The target was an anti-anti-sigma factor from Actinosynnema.

Target sequence: MRHHGRTPVVHVAGEVDLVSAPVLRGALDLALEHRPPVLVLDLREVRLLAVAGLAALTGACLRAGELTRLRVVATHHAVLRPLRVTALDRLVEVRPCLGEALAPF

Starting binder sequence: SNEYEDDLLEELFLKTEEGAKDFAEILKNLYKISKKIAKELVERVRRVFERRGKDETIRKNIRRVIEALEKEGDPKLDEIIEMLKEILN

The predicted pose of the binder on its target:
């Protein structure tokens, strides 16, 4: 049985940079507004995760606090390496596929 | 850390003014989430700076990070600001 309704999923594709990061910030803000137990950020189709995107993610981590678990779907080094360099990989739950990110709890 | 991660840290944050401003935001948020993690990231900046022979472009951008954090006007950030200033000594 699912708890707490549907898990929001934010899908991102292409390049997350200075121009597109505000859109990502807005999507994350909306998804966090209702304090879901889990928020999934699907980055599988991201080819470049620039610093503005990383900054947006740290803001989302701060707002999520202990109430919302942030899960990131990523397998490509273009996303995984920036997450490691900023230590964001220690703050979010990285999963290899959407199915695992949507798993209960 | 390995050379690729140091190259990536430098490229993302220490080569441009825009990167430095975004890095300041990252450090601010990380420090509020975990002081330990934020301090570890600052120590990586020290190692990159030293490994690159205290490069003037990197020095300039570290100053920009400090300035951006100081503009927050938040005394809770004083510790991370002082750590960054010590790198420049």
């Amino acid at each position: 049985m699912r708890h707490h309704g549907r898990t929001p999923v934010v899908h991102v594709a292409g390049e997350v940079d200075l121009v597109s990061a505000p859109v990502l910030r807005g999507a994350l803000d909306l998804a966090l507004e209702h304090r879901p137990p889990v928020l999934v950020l699907d980055l599988r189709e991201v080819r470049l995760l620039a610093v503005a995107g990383l900054a947006a993610l740290t803001g989302a981590c701060l707002r999520a606090g202990e109430l919302t678990r942030l899960r990131v779907v990523a397998t490509h080094h273009a996303v995984l390496r920036p997450l490691r360099v900023t230590a964001l990989d220690r703050l979010v739950e990285v999963r290899p596929c959407l199915g695992e990110a949507l798993a209960p709890f | 850390s390995n050379e690729y991660e140091d190259d990536l840290l430098e490229e993302l944050f220490l080569k441009t003014e825009e990167g430095a401003k975004d890095f300041a935001e990252i450090l601010k948020n990380l420090y509020k989430i975990s002081k330990k993690i934020a301090k570890e990231l600052v120590e990586r900046v020290r190692r990159v700076f030293e490994r690159r022979g205290k490069d003037e472009t990197i020095r300039k951008n570290i100053r920009r990070v400090i300035e951006a954090l100081e503009k927050e006007g938040d005394p809770k950030l004083d510790e991370i600001i002082e750590m960054l200033k010590e790198i420049l000594n």

All structures and binding effects described here were predicted by computation, and none was measured.

## Mutant 1: F49Y

Binder residue F49, in helix 3, had no stable contact with the target. With F49Y, the mutant ranked about level with the parent sequence (the best design so far, here the starting binder), which was kept. Y49 also stayed clear of the target, probably leaving its hydroxyl little to contribute.

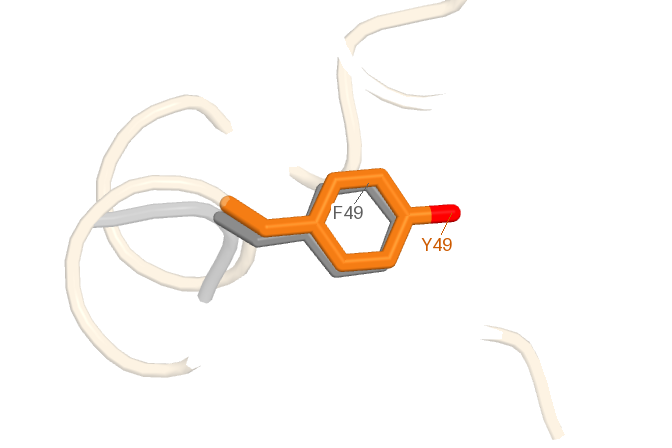
F49Y, with the old side chain in gray and the new in orange; target residues, blue in close-ups, are too distant to appear. In every panel, a dashed line is a polar contact in that particular model; only those that persist from model to model count as bonds in the text.

## Mutant 2: L12G+I26F

L12 in binder helix 1 rested on target V51, and I26 in helix 2 lay against target L54, A55 and T58. L12G+I26F ranked far worse. G12 only grazed V51, while F26 added target T86 and L88 to its contacts. Glycine removes a nonpolar side chain and tends to destabilize helices, although this mutant could not separate the two changes.

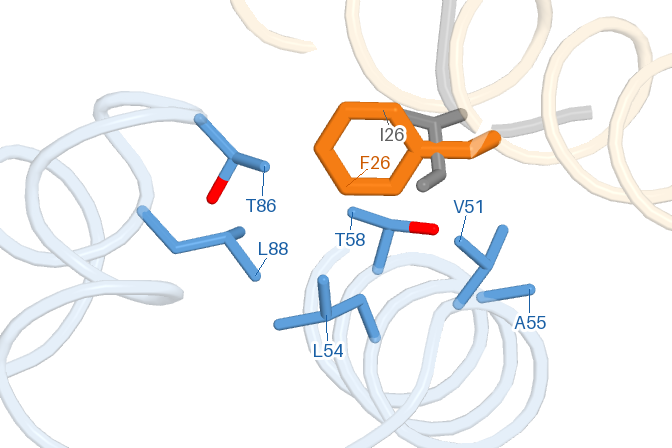
I26F with target V51, L54, A55, T58, T86 and L88.

## Mutant 3: E25S+I37T

Binder E25 in helix 2 formed a salt bridge with target R25, and I37 in helix 3 contacted target R90 and L91. The mutant was inferior by the score. S25 made no lasting contact, T37 merely brushed target A87 and L91, and binder N29 lost its hydrogen bond to target T58. Either shortened side chain could have been responsible.

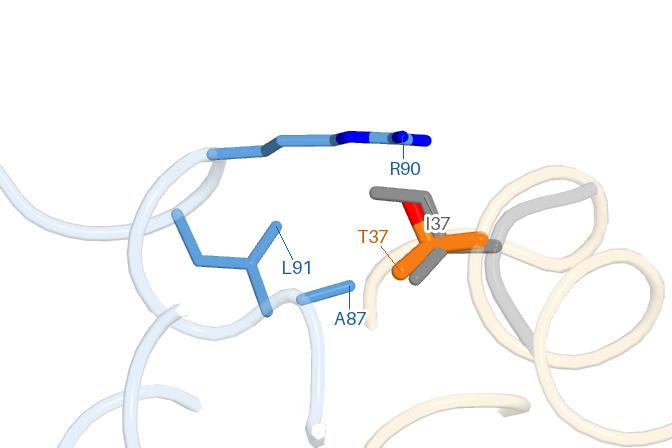
I37T beside target A87, R90 and L91.

## Mutant 4: I26F

Binder I26, which touched target L54, A55 and T58, was changed on its own. I26F was expected to reduce affinity. The ring reached target T86 and L88 but left A55, and the hydrogen bond from binder N29 to T58 disappeared, suggesting that the bulk disturbed the local fit. The loss was smaller than in mutant 2, implying that L12G had carried its own cost.

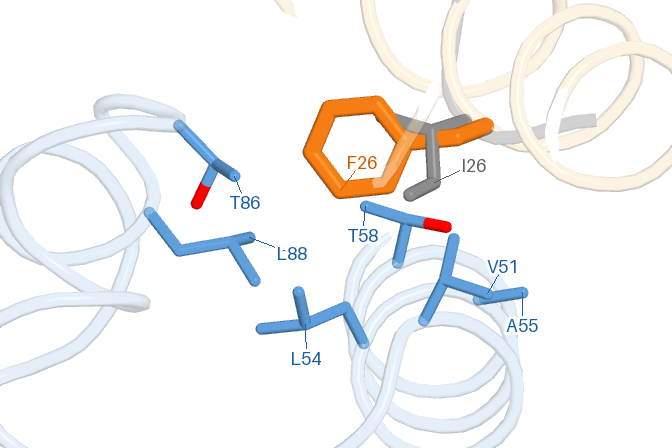
I26F among target V51, L54, A55, T58, T86 and L88.

## Mutant 5: L12F+I33Q

Binder L12 contacted target V51, while I33 in helix 2 sat against target C61, L62 and L91. By the score, L12F+I33Q was far inferior. F12 additionally reached target P82 and V85, but binder L8 lost P82, and Q33 lost L91. Crowding along helix 1 and a polar amide on a nonpolar patch were both plausible causes.

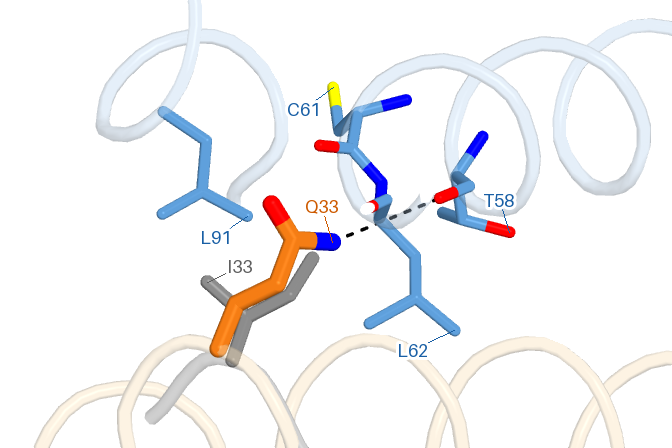
I33Q with target T58, C61, L62 and L91.

## Mutant 6: N29M+F49Y

N29 in binder helix 2 lay against target T58 and hydrogen-bonded to it, whereas F49 was outside the interface. N29M+F49Y ranked better and became the parent sequence. M29 contacted target A55 as well as T58, although the hydrogen bond was gone, as was the salt bridge from binder E25 to target R25. Because F49Y alone had been neutral, the gain probably came from methionine covering more nonpolar surface.

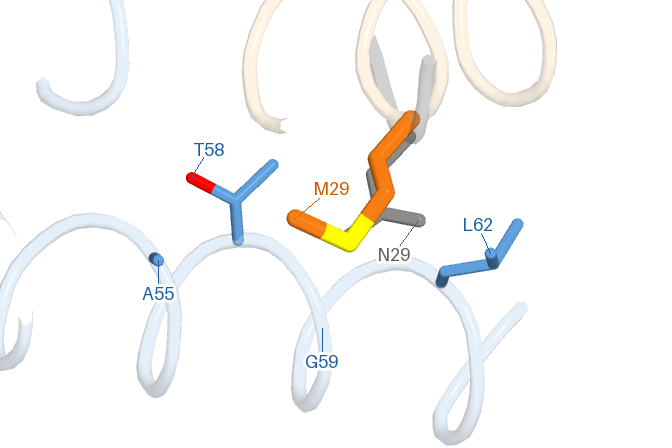
N29M facing target A55, T58, G59 and L62.

## Mutant 7: L9M+M29Y

L9 in binder helix 1 touched target V85, and M29 spanned target A55 and T58. Together, L9M+M29Y were expected to reduce affinity greatly. M9 retained V85, while Y29 met target T58, G59 and L62 but not A55. The rigid ring may have fitted poorly, though the changes were not separated here.

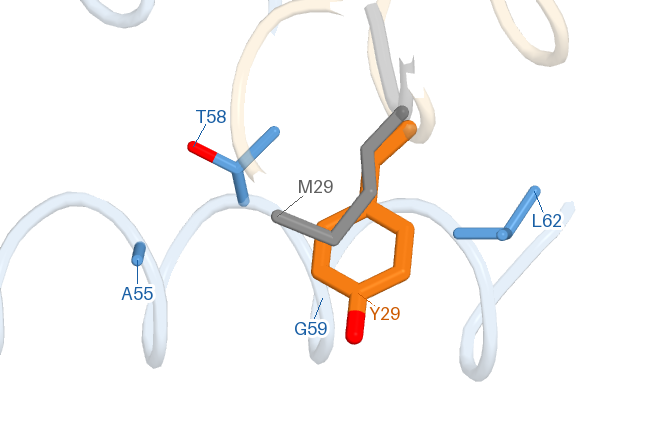
M29Y with target A55, T58, G59 and L62.

## Mutant 8: M29L

Leucine replaced binder M29, which contacted target A55 and T58. The mutant ranked worse than the parent sequence. L29 kept only T58. As both residues are nonpolar and similar in size, shape seemed to matter, with branched leucine lacking the reach of methionine.

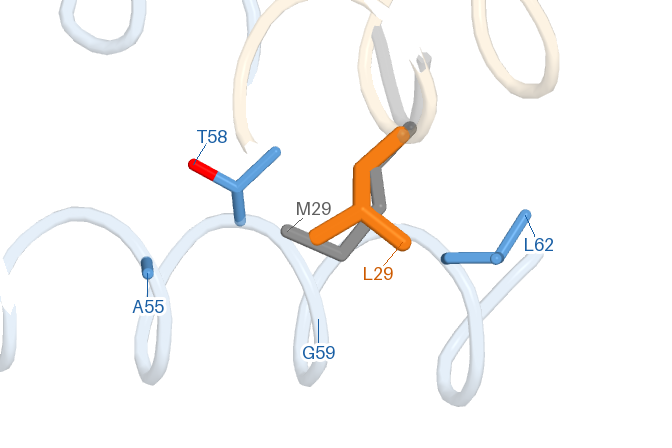
M29L near target A55, T58, G59 and L62.

## Mutant 9: F13M+L41Y

F13 in binder helix 1 lay against target V51 and T86, and L41 in helix 3 only skimmed target V85 and T86. F13M+L41Y proved far inferior by the score. M13 kept V51 alone, Y41 settled on T86, and binder I37 lost target L91. Removing the F13 ring or displacing helix 3 with tyrosine might each explain the result.

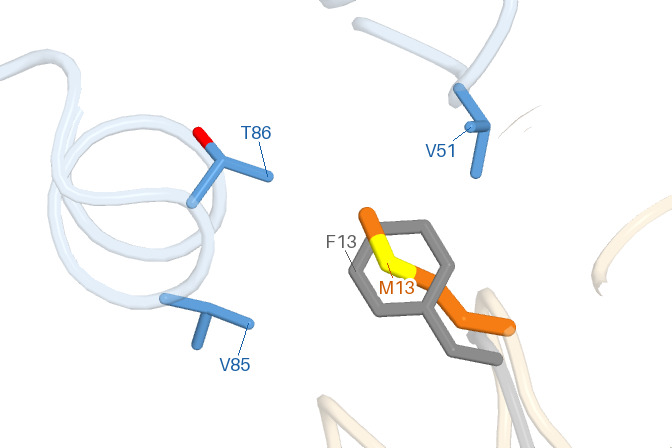
F13M with target V51, V85 and T86.

## Mutant 10: M29I

Binder M29, lying across target A55 and T58, was changed to isoleucine. A large reduction in affinity was expected. I29 touched target T58, G59 and L62 but, like tyrosine and leucine, missed A55. This pattern suggested that the site suited a flexible, unbranched side chain able to reach that alanine.

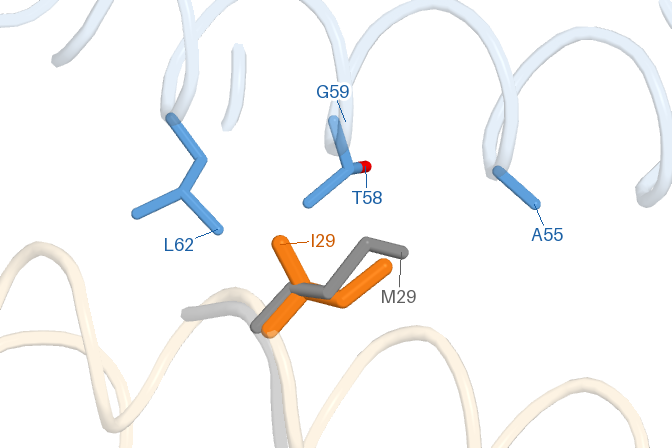
M29I opposite target A55, T58, G59 and L62.

## Mutant 11: K32N+E40I

K32 in binder helix 2 leaned on target L62, and E40 in helix 3 formed a salt bridge with target R90. K32N+E40I ranked about the same and was not carried forward. N32 scarcely reached L62, and I40 lay against R90 without the charge pairing. The original contacts may have been dispensable, or their loss offset as binder K36 ceased to sit near the like-charged R90.

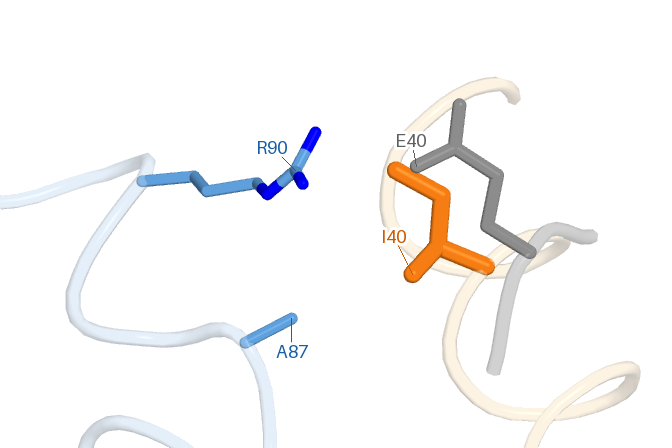
E40I beside target A87 and R90.

## Mutant 12: L8P

L8 in binder helix 1 nestled against target R81, P82 and V85. L8P ranked far worse. P8 lost P82, binder Y4 no longer lay against R81, and binder E5 lost its salt bridge to target R84. Proline cannot donate a backbone hydrogen bond, so these wider losses probably reflected a distorted helix.

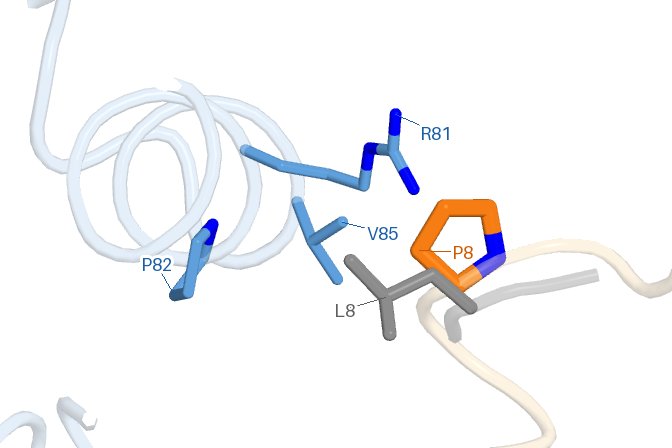
L8P with target R81, P82 and V85.

## Mutant 13: D22Y

In the parent sequence, D22 of helix 2 contacted only target V51. D22Y was expected to enhance affinity and was carried forward alongside N29M+F49Y. Y22 covered target V51, A52 and A55. These small nonpolar residues likely accommodated an aromatic ring better than a carboxylate, which is costly to remove from water.

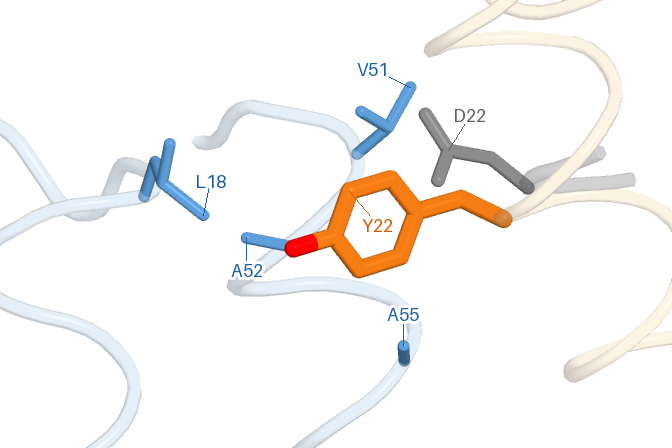
D22Y with target L18, V51, A52 and A55.

## Mutant 14: L9M

Binder L9, in contact with target V85, was changed to methionine. The mutant was comparable by the score, and leucine was retained. M9 made the same contact, so either nonpolar side chain appeared adequate. Although the parent sequence had since changed, this pointed to M29Y as the main liability in mutant 7.

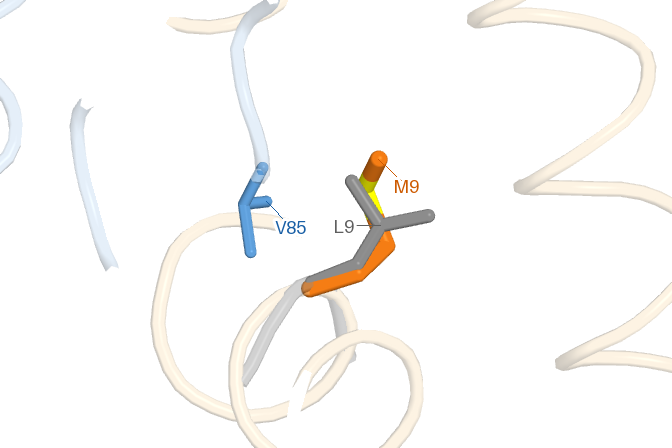
L9M next to target V85.

## Mutant 15: E25W+I37Y

Binder E25 now only grazed target A55, while I37 rested on target R90 and L91. E25W+I37Y ranked worse. W25 contacted target A55 and G59, and Y37 added target A87, but binder M29 lost A55 and binder L30 lost target T58. One or both large rings may have gained contacts at the expense of better-placed neighbors.

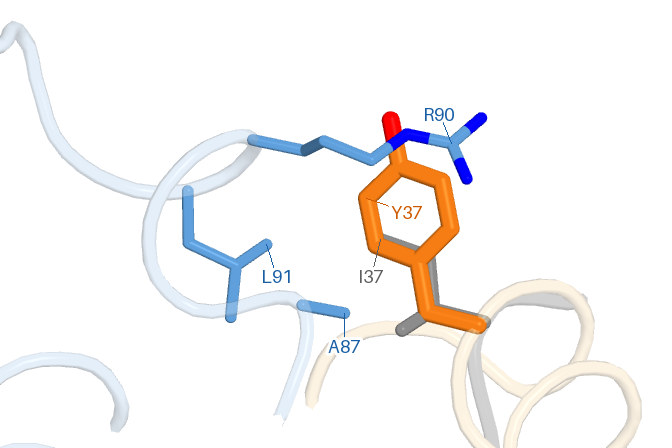
I37Y with target A87, R90 and L91.

## Mutant 16: L9P+E25A

Binder L9 sat on target V85, and E25 had marginal contact with target A55. L9P+E25A was expected to reduce affinity sharply. P9 still touched V85 and A25 had no stable partner, while binder E5 lost V85 and its salt bridge to target R84, and binder L8 lost target P82. The resemblance to mutant 12 suggested disruption of helix 1 by proline, without excluding an effect of E25A.

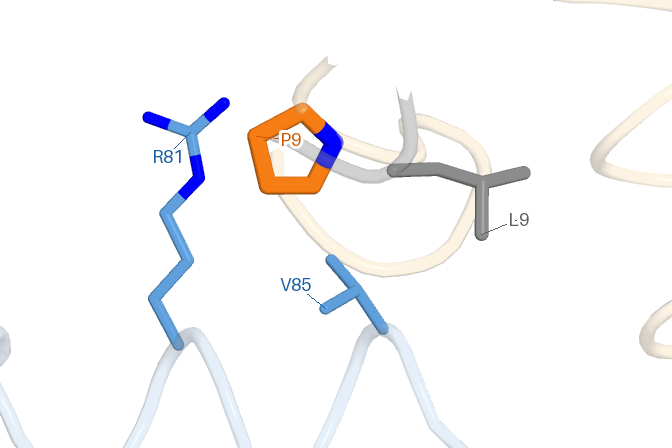
L9P near target R81 and V85.

## Mutant 17: L12G+Y22H

Binder L12 and Y22 both contacted target V51, with Y22 extending over target A52 and A55. L12G+Y22H was far inferior by the score. G12 hardly reached V51, H22 lost A55, and binder L8 lost target P82. Both changes reduced nonpolar coverage around V51, and both may have contributed.

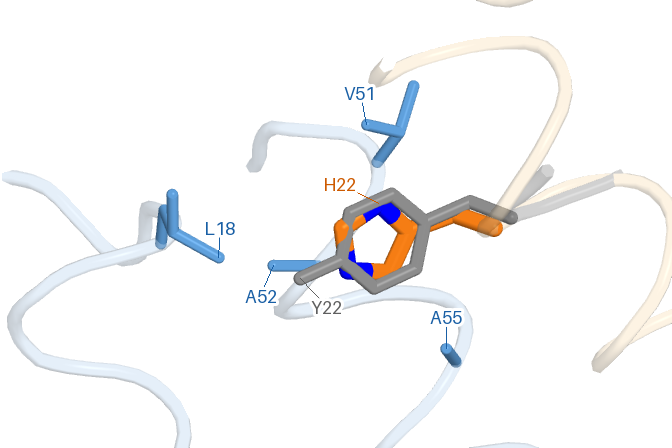
Y22H with target L18, V51, A52 and A55.

## Mutant 18: E18Y+E25I

In binder helix 2, E18 brushed target L18 and E25 brushed target A55. E18Y+E25I was expected to leave affinity about unchanged, and the parent sequence stood. Y18 lay against target L18 and V51, while I25 remained marginal. The contacts did not explain why the added packing brought no benefit.

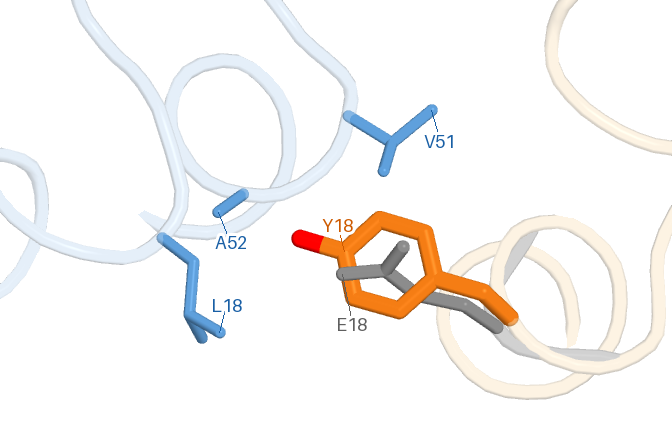
E18Y beside target L18, V51 and A52.

## Mutant 19: E5D

E5 in binder helix 1 lay against target R84 and V85 and formed a salt bridge with R84. E5D ranked about equal to the parent sequence and was not adopted. The shorter D5 kept the salt bridge and the V85 contact, which probably sufficed.

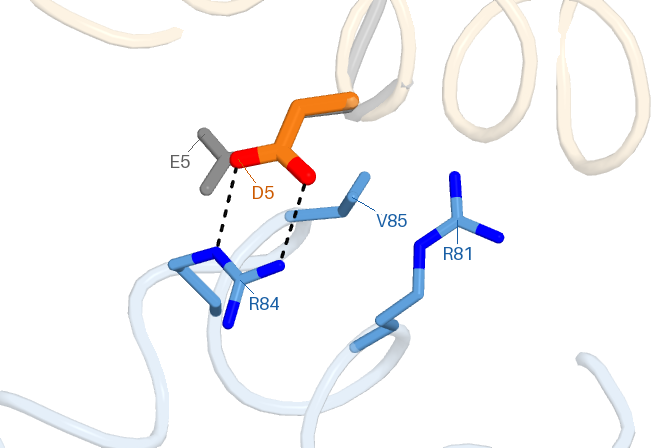
E5D with target R81, R84 and V85.

## Final design and target preferences

The best design carried D22Y+N29M+F49Y. It ranked far better than the starting binder, and its interface was predicted with confidence.

Final binder sequence: SNEYEDDLLEELFLKTEEGAKYFAEILKMLYKISKKIAKELVERVRRVYERRGKDETIRKNIRRVIEALEKEGDPKLDEIIEMLKEILN

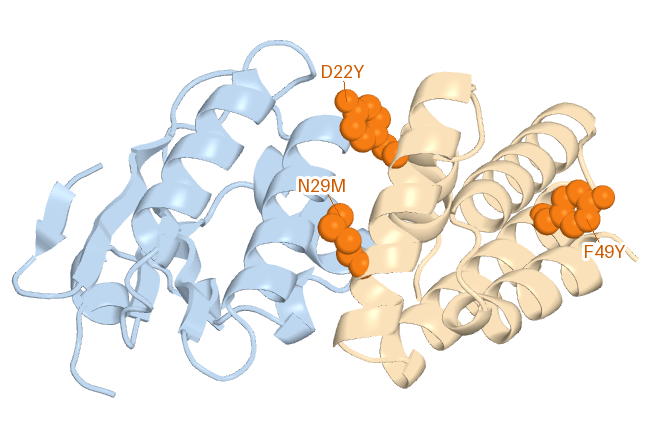
The final complex, with the target in pale blue, the binder in pale orange and the side chains of D22Y+N29M+F49Y as orange spheres.

The predictions favored closely fitted nonpolar coverage of the target surface from V51 to L62 by binder helix 2. The clearest preferences were tyrosine at position 22, over target V51, A52 and A55, and methionine at position 29, which in the final model spanned target A55, T58, G59 and L62. Isoleucine was preferred to phenylalanine at position 26, against target L54 and A55. Binder I33 and I37 continued the aliphatic surface toward target L91, although they were changed only in double mutants.

On helix 1, the favored design presented nonpolar L8, L9, L12 and F13 to target V51, P82, V85 and T86. Methionine was tolerated at position 9, and either acidic residue at position 5 paired with target R84. Binder positions 18, 25, 32, 40 and 49 appeared more permissive.

The predictions argued against proline or glycine in the contacting stretch of helix 1, and against branched or aromatic residues at position 29. With less certainty, they disfavored polar replacements at positions 33 and 37, loss of the F13 ring, and new rings at positions 12, 25, 37 and 41. Added bulk was favored only where it covered nonpolar target surface while leaving neighboring contacts intact.